User: How does this antibody Fv sit on its target, an SHSP domain-containing protein from Cytophagales?

Target: MPLIRQLQWDELDLLQGLEVIPTEYDDGAGVQYRVEKQGLVLLISLWPATGVVDVTLTHPAADAILLDLRVAVRGTVRYNNDKRGEYLEFPDCVLVSRLGLGEEEAAFSPNLAGRSMLVAVRPHVSIFFE

Starting design: VH: QVQLQESGPGLVKPSETLSLTCTVSGFSVSFYPLHWVRQAPGKGLEWLGVIVPFGGTSYNTPFTSRLTISVDTSKNQFSLKLSSVTAADTAVYYCAREENNSLAHWGQGTLVTVSS VL: EIVLTQSPDFQSVTPKEKVTITCRASQSVYKFLHWYQQKPDQSPKLLIKHASTLESGIPSRFSGSGSGTDFTLTINSLEAEDAATYYCQQSYISPWTFGQGTKLEIK

Predicted complex (target, then binder):
């Protein structure tokens, strides 16, 4: 298990940013938010013990996964409402291999620079890295 | 068209395992939270649990030791197993698909009777 | 666990009248309260989602209101086919819970 776990969030911030409530599953091992907008489904799965977040964007009518990535999140997720609109900020994100075999530990190295992942659901789903 | 249909034995003996399958069409089981709900004869609705896409399960408290919900993506089905049944488990069992934190699509229901 | 208490348990009503059913939650569920209709020997049918949003295909005589702990389902100008049992249900906190139901009969 990596020693650096920094992923934190406030449930009210995520409710405000995503407009849905989550499902907590497997005795709290994971928490999933599911947002349906304009024929697309955004899944955000948070794993507090490992510090990773899975982001999956699907088009169910086309039987398609459009985006499927995992990030190590090295800080607290925050709701923002500014000139760019309303969004959640997942700070200091580092992409992690979906193979998942021990590579998550490298993502928490202090030598790696991360980027913020911004997630909005208004007026439609959008995801940015900056 | 979104459709869900429950199937399984209508009669189960006490202490055995109740097994039900929900066969779906018009959507993939991989992309939606999928629920089981039951209703004892003449009684109200009782939520049993959910399986979420690419994740695990959440069960109603009385059932955490007895209930298993699982998905078979190759058959486009999900299932319920309830172990150690008693007469109190006699009910109509419904499968349902969640949309926007509500249950918009339901199967027709199947009655399971627990009796010697 | 969130307990939902409906009122009344039973109501006999005349066609064309306005019917009001209430649901009270033991703690705030915000807007995550939904209403279902169930006719004898049928599966439940979603009527109102998120307190006040009418589900597609549901007649406009049905409406919902409320937030937090106090919610109301209203049927304006009741029709004979509205004889059914009505349930509220919350999805804010696991486990999801239903109210005990309100049975409507037509006089």
């Amino acid at each position: 298990m990596p020693l650096i776990r920094q992923l934190q969030w406030d449930e009210l911030d995520l409710l405000q940013g995503l407009e849905v409530i989550p499902t907590e599953y497997d005795d709290g091992a994971g928490v999933q938010y599911r947002v349906e907008k304009q024929g697309l489904v955004l899944l955000i799965s948070l794993w507090p013990a490992t510090g990773v977040v899975d982001v999956t964007l699907t088009h169910p009518a086309a039987d398609a996964i459009l985006l499927d990535l995992r990030v190590a999140v090295r800080g607290t997720v925050r709701y923002n409402n500014d000139k760019r609109g309303e969004y959640l900020e997942f700070p200091d994100c580092v992409l992690v291999s979906r193979l998942g075999l021990g590579e998550e530990e490298a993502a928490f190295s202090p030598n790696l620079a991360g980027r913020s992942m911004l997630v909005a659901v208004r007026p439609h789903v959008s995801i940015f890295f900056e | 068209q979104v459709q869900l249909q429950e199937s399984g034995p209508g009669l189960v003996k006490p202490s055995e395992t109740l097994s039900l399958t929900c066969t779906v069409s018009g959507f993939s089981v991989s992309f939606y939270p999928l629920h089981w709900v039951r209703q004892a004869p003449g009684k109200g609705l009782e939520w049993l649990g959910v399986i979420v896409p690419f994740g695990g399960t959440s069960y109603n408290t009385p059932f955490t030791s007895r209930l298993t919900i699982s998905v078979d993506t190759s058959k486009n089905q999900f299932s319920l197993k309830l172990s150690s049944v008693t007469a109190a488990d006699t009910a109509v069992y419904y499968c349902a698909r969640e949309e926007n934190n509500s249950l918009a699509h339901w199967g027709q229901g199947t009655l399971v009777t627990v009796s010697s | 666990e969130i307990v939902l208490t409906q009122s009344p348990d039973f109501q006999s009503v005349t066609p064309k009248e306005k019917v009001t059913i209430t649901c009270r939650a033991s703690q705030s569920v915000y807007k995550f309260l939904h209403w279902y209709q169930q006719k004898p020997d049928q599966s439940p049918k979603l009527l109102i989602k998120h307190a006040s949003t009418l589900e597609s295909g549901i007649p406009s005589r049905f409406s919902g209101s409320g937030s937090g702990t106090d919610f109301t389902l209203t049927i304006n100008s009741l029709e004979a086919e509205d004889a059914a049992t009505y349930y509220c249900q919350q999805s804010y906190i696991s486990p999801w819970t239903f109210g005990q139901g309100t049975k409507l009969e037509i006089k």

Advisor: The structures and outcomes here are all computed predictions about the interface, not measurements. H: and L: mark the binder's heavy and light chains, each numbered sequentially; unprefixed residues are the target's.

In CDR-H1, H:Phe31 lies against Thr58, Pro60, Asp63 and Ile65, and its backbone hydrogen-bonds to Arg34. CDR-H2 follows the loop from Thr23 to Asp26 and reaches Gln32 and Leu43. CDR-H3 meets Glu36 and Ile21, while the light chain covers Leu15, Val20 and Ile21.

User: H:Asn100 rests against Glu36. Could you help me understand how H:N100K affects recognition?

Advisor: Predicted recognition suffers badly, so the start remains the working design. The lysine cannot be placed reliably. Although its charge complements Glu36, its long side chain may not fit here.

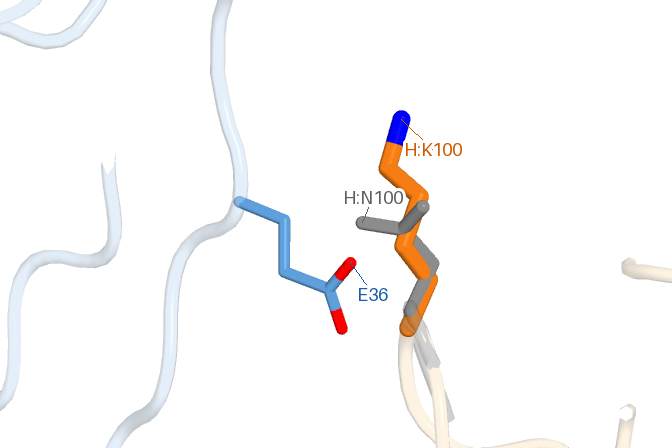
H:N100K beside Glu36, with the old side chain gray, the new one orange and the target blue. Only one of the repeated predictions is pictured each time, with dashes for its possible hydrogen bonds; the text goes by what most predictions agree on, which may be fewer bonds.

User: H:Thr57 hydrogen-bonds twice to Asp26 through its backbone. What's the verdict on H:T57K?

Advisor: Unfavourable, with weaker predicted binding, so the replacement is dropped. The lysine's position is uncertain. Possibly the branched threonine helps hold the backbone in the shape those bonds need.

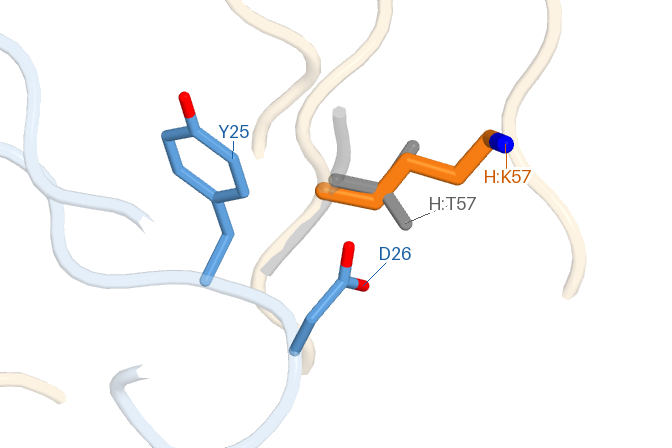
H:T57K with the target's Tyr25 and Asp26.

User: H:Ser30, in CDR-H1, has no consistent target contact. Predict which way H:S30K shifts affinity.

Advisor: Upward; predicted affinity rises, and this candidate becomes the working design. H:Lys30 forms a salt bridge with Asp63, probably because it has the reach and charge that serine lacks. Nearby, H:Phe54 picks up Ile65 and H:Pro53 leaves Leu43.

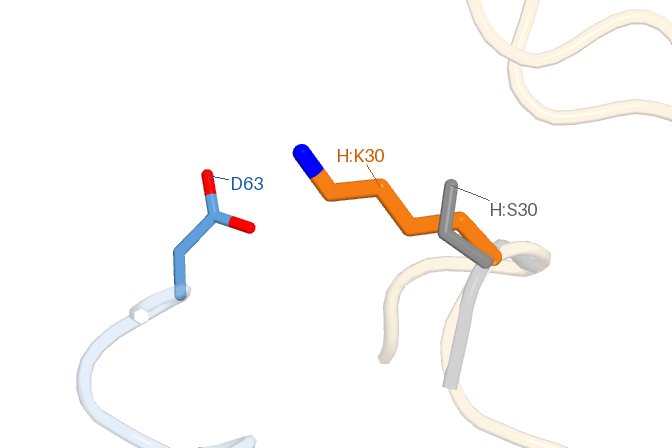
H:S30K with the target's Asp63.

User: H:Glu99 sits near the similarly charged Glu36, and L:Phe32 covers Leu15, Val20 and Ile21. Is H:E99N with L:F32L worth pursuing?

Advisor: No, it is predicted to bind far worse, and neither replacement is kept. Neither new residue settles into a dependable position. Losing the ring over that hydrophobic patch may outweigh any relief from repulsion, but the two effects cannot be separated.

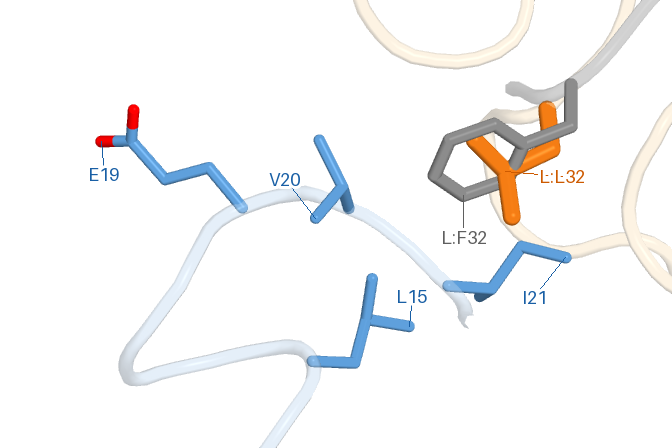
L:F32L with the target's Leu15, Glu19, Val20 and Ile21.

User: H:Phe31 contacts Thr58, Pro60 and Asp63, and H:Ser58 hydrogen-bonds to the Glu24 backbone. Does H:F31L with H:S58G bind more tightly or loosely than the working design?

Advisor: Much more loosely in the prediction, so both are dropped. Leucine keeps those neighbours and the backbone bond to Arg34, but glycine loses the serine's bond and only grazes Glu24 and Tyr25. Asp63 trades its H:Lys30 salt bridge for a hydrogen bond with H:Ser28. The lost bonds, leucine's smaller surface or glycine's flexibility could each contribute.

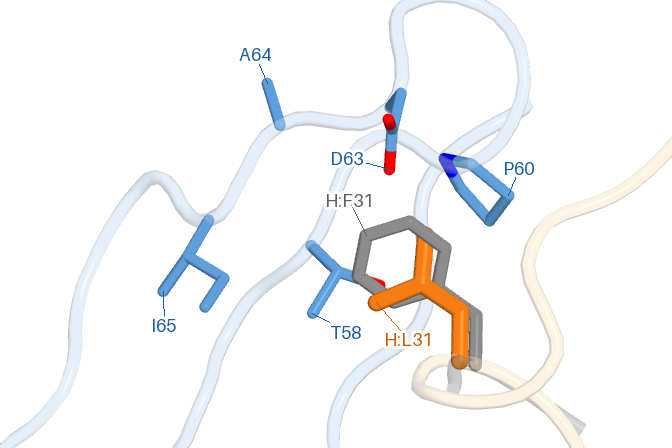
H:F31L with the target's Thr58, Pro60, Asp63, Ala64 and Ile65.

User: H:Pro33, in CDR-H1, leans on Arg34. I wonder what H:P33N does to recognition.

Advisor: Modelled recognition improves, and the replacement joins the working design. The asparagine only brushes Thr23 and Arg34. Elsewhere, H:Phe31 takes over Ile65 from H:Phe54, H:Pro53 regains Leu43 and H:Asn100 reaches Val20, while H:Thr57 loses one bond to Asp26. The benefit may be indirect, with a neutral, less rigid residue letting the loops resettle.

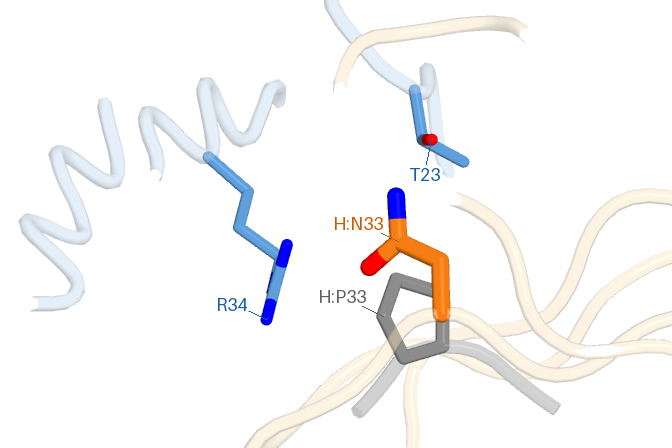
H:P33N with the target's Thr23 and Arg34.

User: Given that light contact with Thr23 and Arg34, what's the verdict on H:N33D?

Advisor: Unfavourable: computed binding weakens, so H:Asn33 stays. Aspartate skims Thr23, Gln32 and Arg34 without forming a salt bridge. It may pay for partly burying a charge and get little in return.

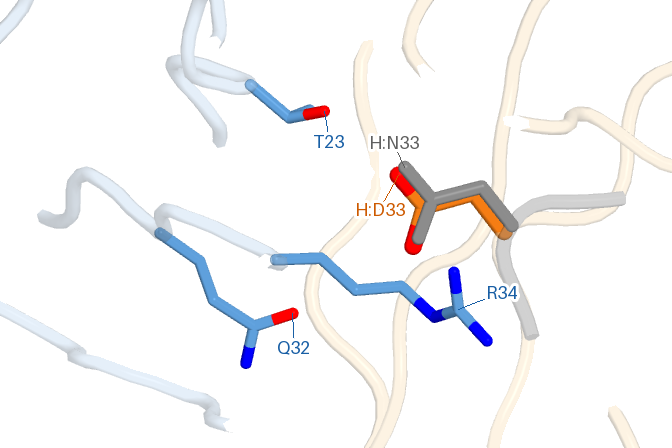
H:N33D with the target's Thr23, Gln32 and Arg34.

User: Neither H:Leu34 in CDR-H1 nor L:Ile93 in CDR-L3 keeps in contact with the target. Which way does H:L34F with L:I93K move affinity?

Advisor: Upward; affinity is expected to rise, and both are carried forward. Neither new residue engages the target steadily, but H:Ser28 hydrogen-bonds to Asp63, H:Lys30 nestles against it, and the H:Tyr59 backbone bonds to Asp26. This suggests better loop positioning, though neither replacement can be credited alone.

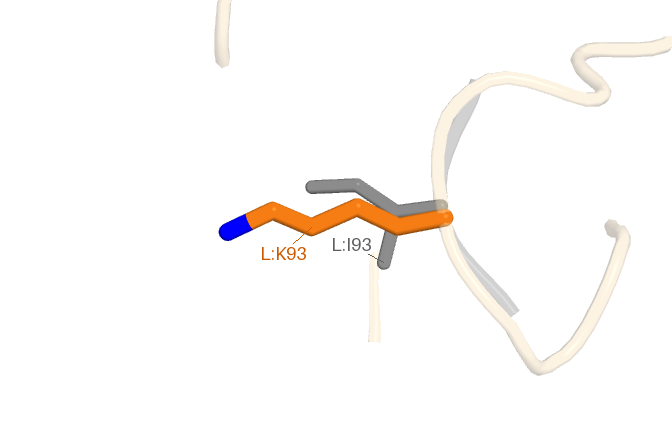
L:I93K, with no target residue near enough to draw.

User: H:Lys30 now both presses against Asp63 and forms a salt bridge with it. Is H:K30M worth pursuing?

Advisor: No, it is predicted to bind worse, so lysine stays. Methionine hardly meets Asp63. H:Val52 gains Tyr25, but the hydrogen bonds from H:Ser28, H:Thr57 and H:Tyr59 disappear. Since methionine is similarly long and serine also does worse than lysine, the positive charge probably matters.

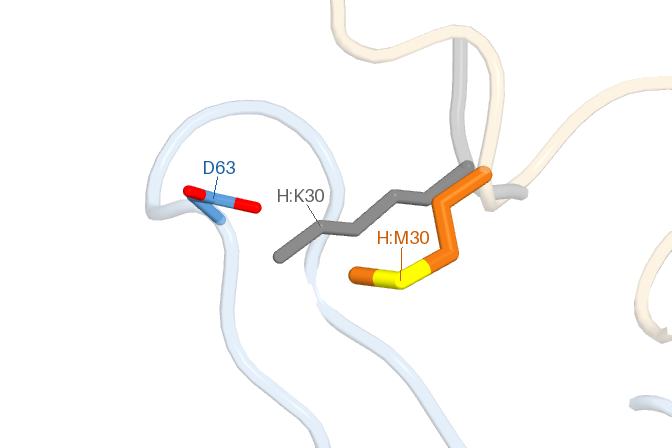
H:K30M with the target's Asp63.

User: H:Val52, in CDR-H2, sits against Thr23 and Gln32. Is the H:V52Q candidate tighter or looser than the working design?

Advisor: Looser, as modelled, so valine is retained. Glutamine keeps both contacts, adds Tyr25 and hydrogen-bonds to Thr23, while H:Tyr59 loses its bond to Asp26. The additions may not repay the cost of confining a longer, polar side chain.

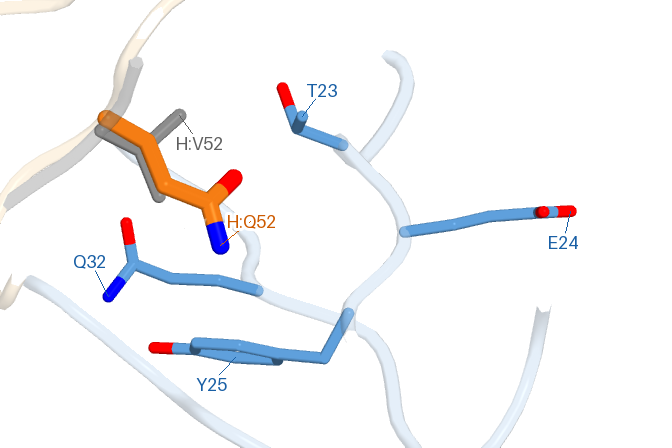
H:V52Q with the target's Thr23, Glu24, Tyr25 and Gln32.

User: L:Tyr92, in CDR-L3, touches Ile21. Could you explain the effect of L:Y92F on recognition?

Advisor: Predicted recognition looks essentially the same, and the working design keeps tyrosine. Phenylalanine also touches Ile21, suggesting that the ring supplies the contact and the hydroxyl adds little.

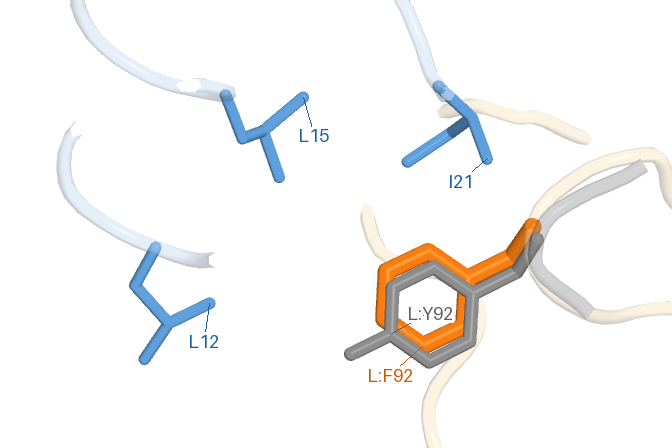
L:Y92F with the target's Leu12, Leu15 and Ile21.

User: H:Asn100 now contacts Val20 and hydrogen-bonds to the Glu36 backbone. What's the verdict on H:N100L?

Advisor: Unfavourable, with weaker computed binding, so asparagine stays. Leucine makes no lasting target contact. H:Asn101 loses Val20 and H:Tyr59 loses its Asp26 bond, although H:Val52 gains Tyr25. Together with the lysine result, this points to a site suited to a compact hydrogen-bonding side chain.

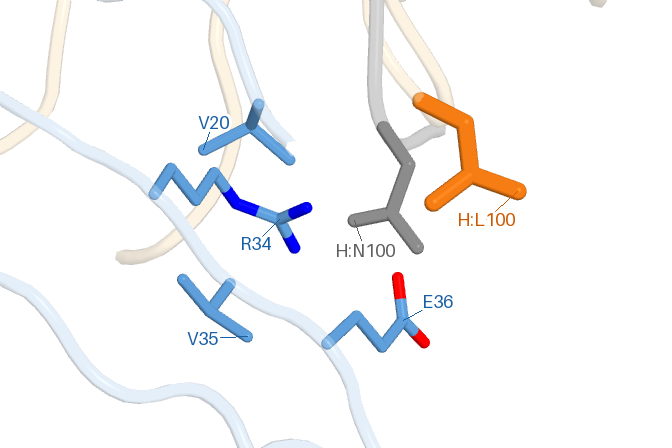
H:N100L with the target's Val20, Arg34, Val35 and Glu36.

User: H:Tyr32 lies against Arg34 and Pro60, and L:Tyr92 against Ile21. Predict how H:Y32K with L:Y92W shifts affinity.

Advisor: Downward; predicted affinity drops sharply, and neither is kept. H:Lys32 forms a salt bridge with Glu36, but leaves Pro60 and presses against the positive Arg34. Tryptophan spans Leu12, Leu15 and Ile21, L:Lys93 pairs with Glu11, and H:Val52 gains Tyr25. Meanwhile, H:Ser28 and H:Tyr59 lose their hydrogen bonds, and H:Lys30 fits less closely on Asp63. Repulsion from Arg34 is a plausible cause, but the bulky tryptophan could also displace the binder.

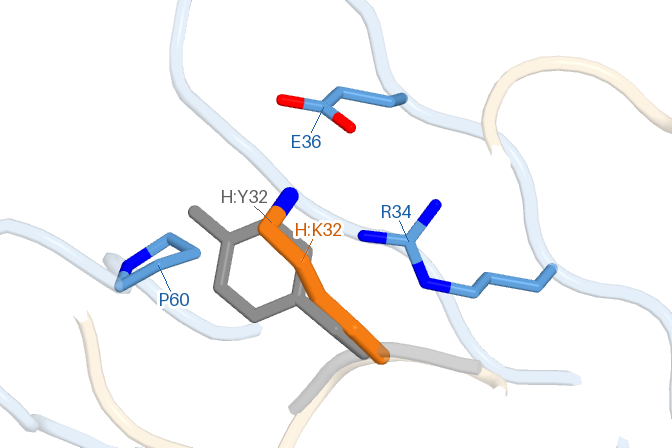
H:Y32K with the target's Arg34, Glu36 and Pro60.

User: L:Ser91, in CDR-L3, only just reaches Ile21. Is L:S91A worth pursuing?

Advisor: Not for binding, which is predicted to be about unchanged, so serine stays. Alanine makes the same glancing contact, and the hydroxyl appears dispensable.

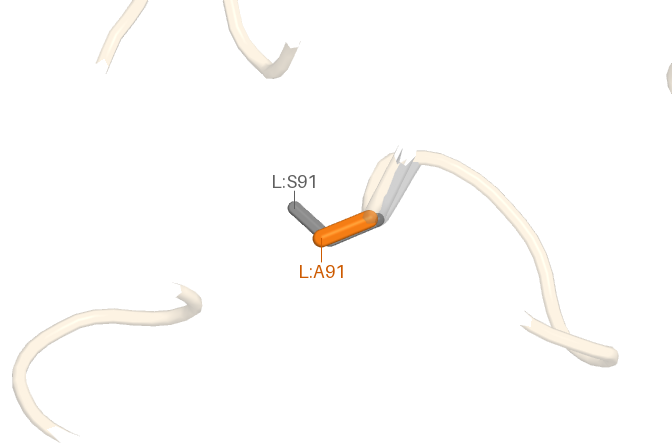
L:S91A, with no target residue near enough to draw.

User: Which candidate ranks highest overall?

Advisor: The one carrying H:S30K, H:P33N, H:L34F and L:I93K. Its predicted binding is far better than the start's, and its interface is modelled with confidence.

Final design: VH: QVQLQESGPGLVKPSETLSLTCTVSGFSVKFYNFHWVRQAPGKGLEWLGVIVPFGGTSYNTPFTSRLTISVDTSKNQFSLKLSSVTAADTAVYYCAREENNSLAHWGQGTLVTVSS VL: EIVLTQSPDFQSVTPKEKVTITCRASQSVYKFLHWYQQKPDQSPKLLIKHASTLESGIPSRFSGSGSGTDFTLTINSLEAEDAATYYCQQSYKSPWTFGQGTKLEIK

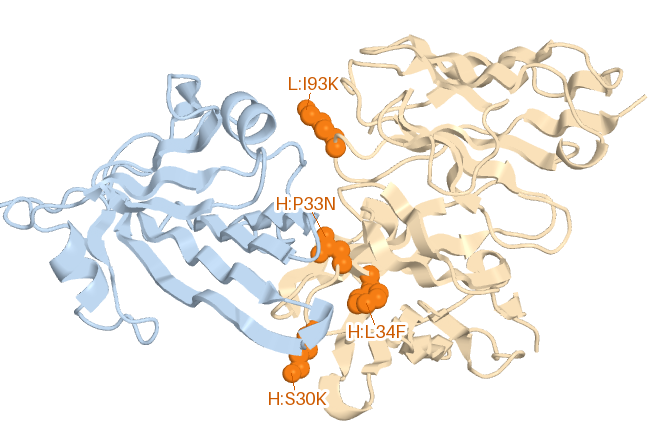
The whole final complex, with the target pale blue, the binder pale orange and the side chains that differ from the start as orange spheres.

User: What does this target want from a binder?

Advisor: The predictions favour a positive side chain at H:30 to pair with Asp63, a compact hydrophobic one at H:52 against Thr23 and Gln32, and a small amide at H:100 for the Glu36 backbone. At H:33, asparagine does better than proline or aspartate. H:Thr57, H:Ser58, H:Tyr59 and H:Asn101 supply hydrogen bonds along the target's loop from Ile21 to Asp26.

They also favour keeping the aromatics H:Phe31 and H:Tyr32 around Pro60, and L:Phe32 over Leu15 and Ile21. That evidence comes only from paired replacements, as does the support for H:Phe34 and L:Lys93. The hydroxyls at L:91 and L:92 look optional.

The predictions argue against lysine at H:57 or H:100, leucine at H:100, glutamine at H:52 and, less certainly, glycine at H:58 or a positive charge beside Arg34.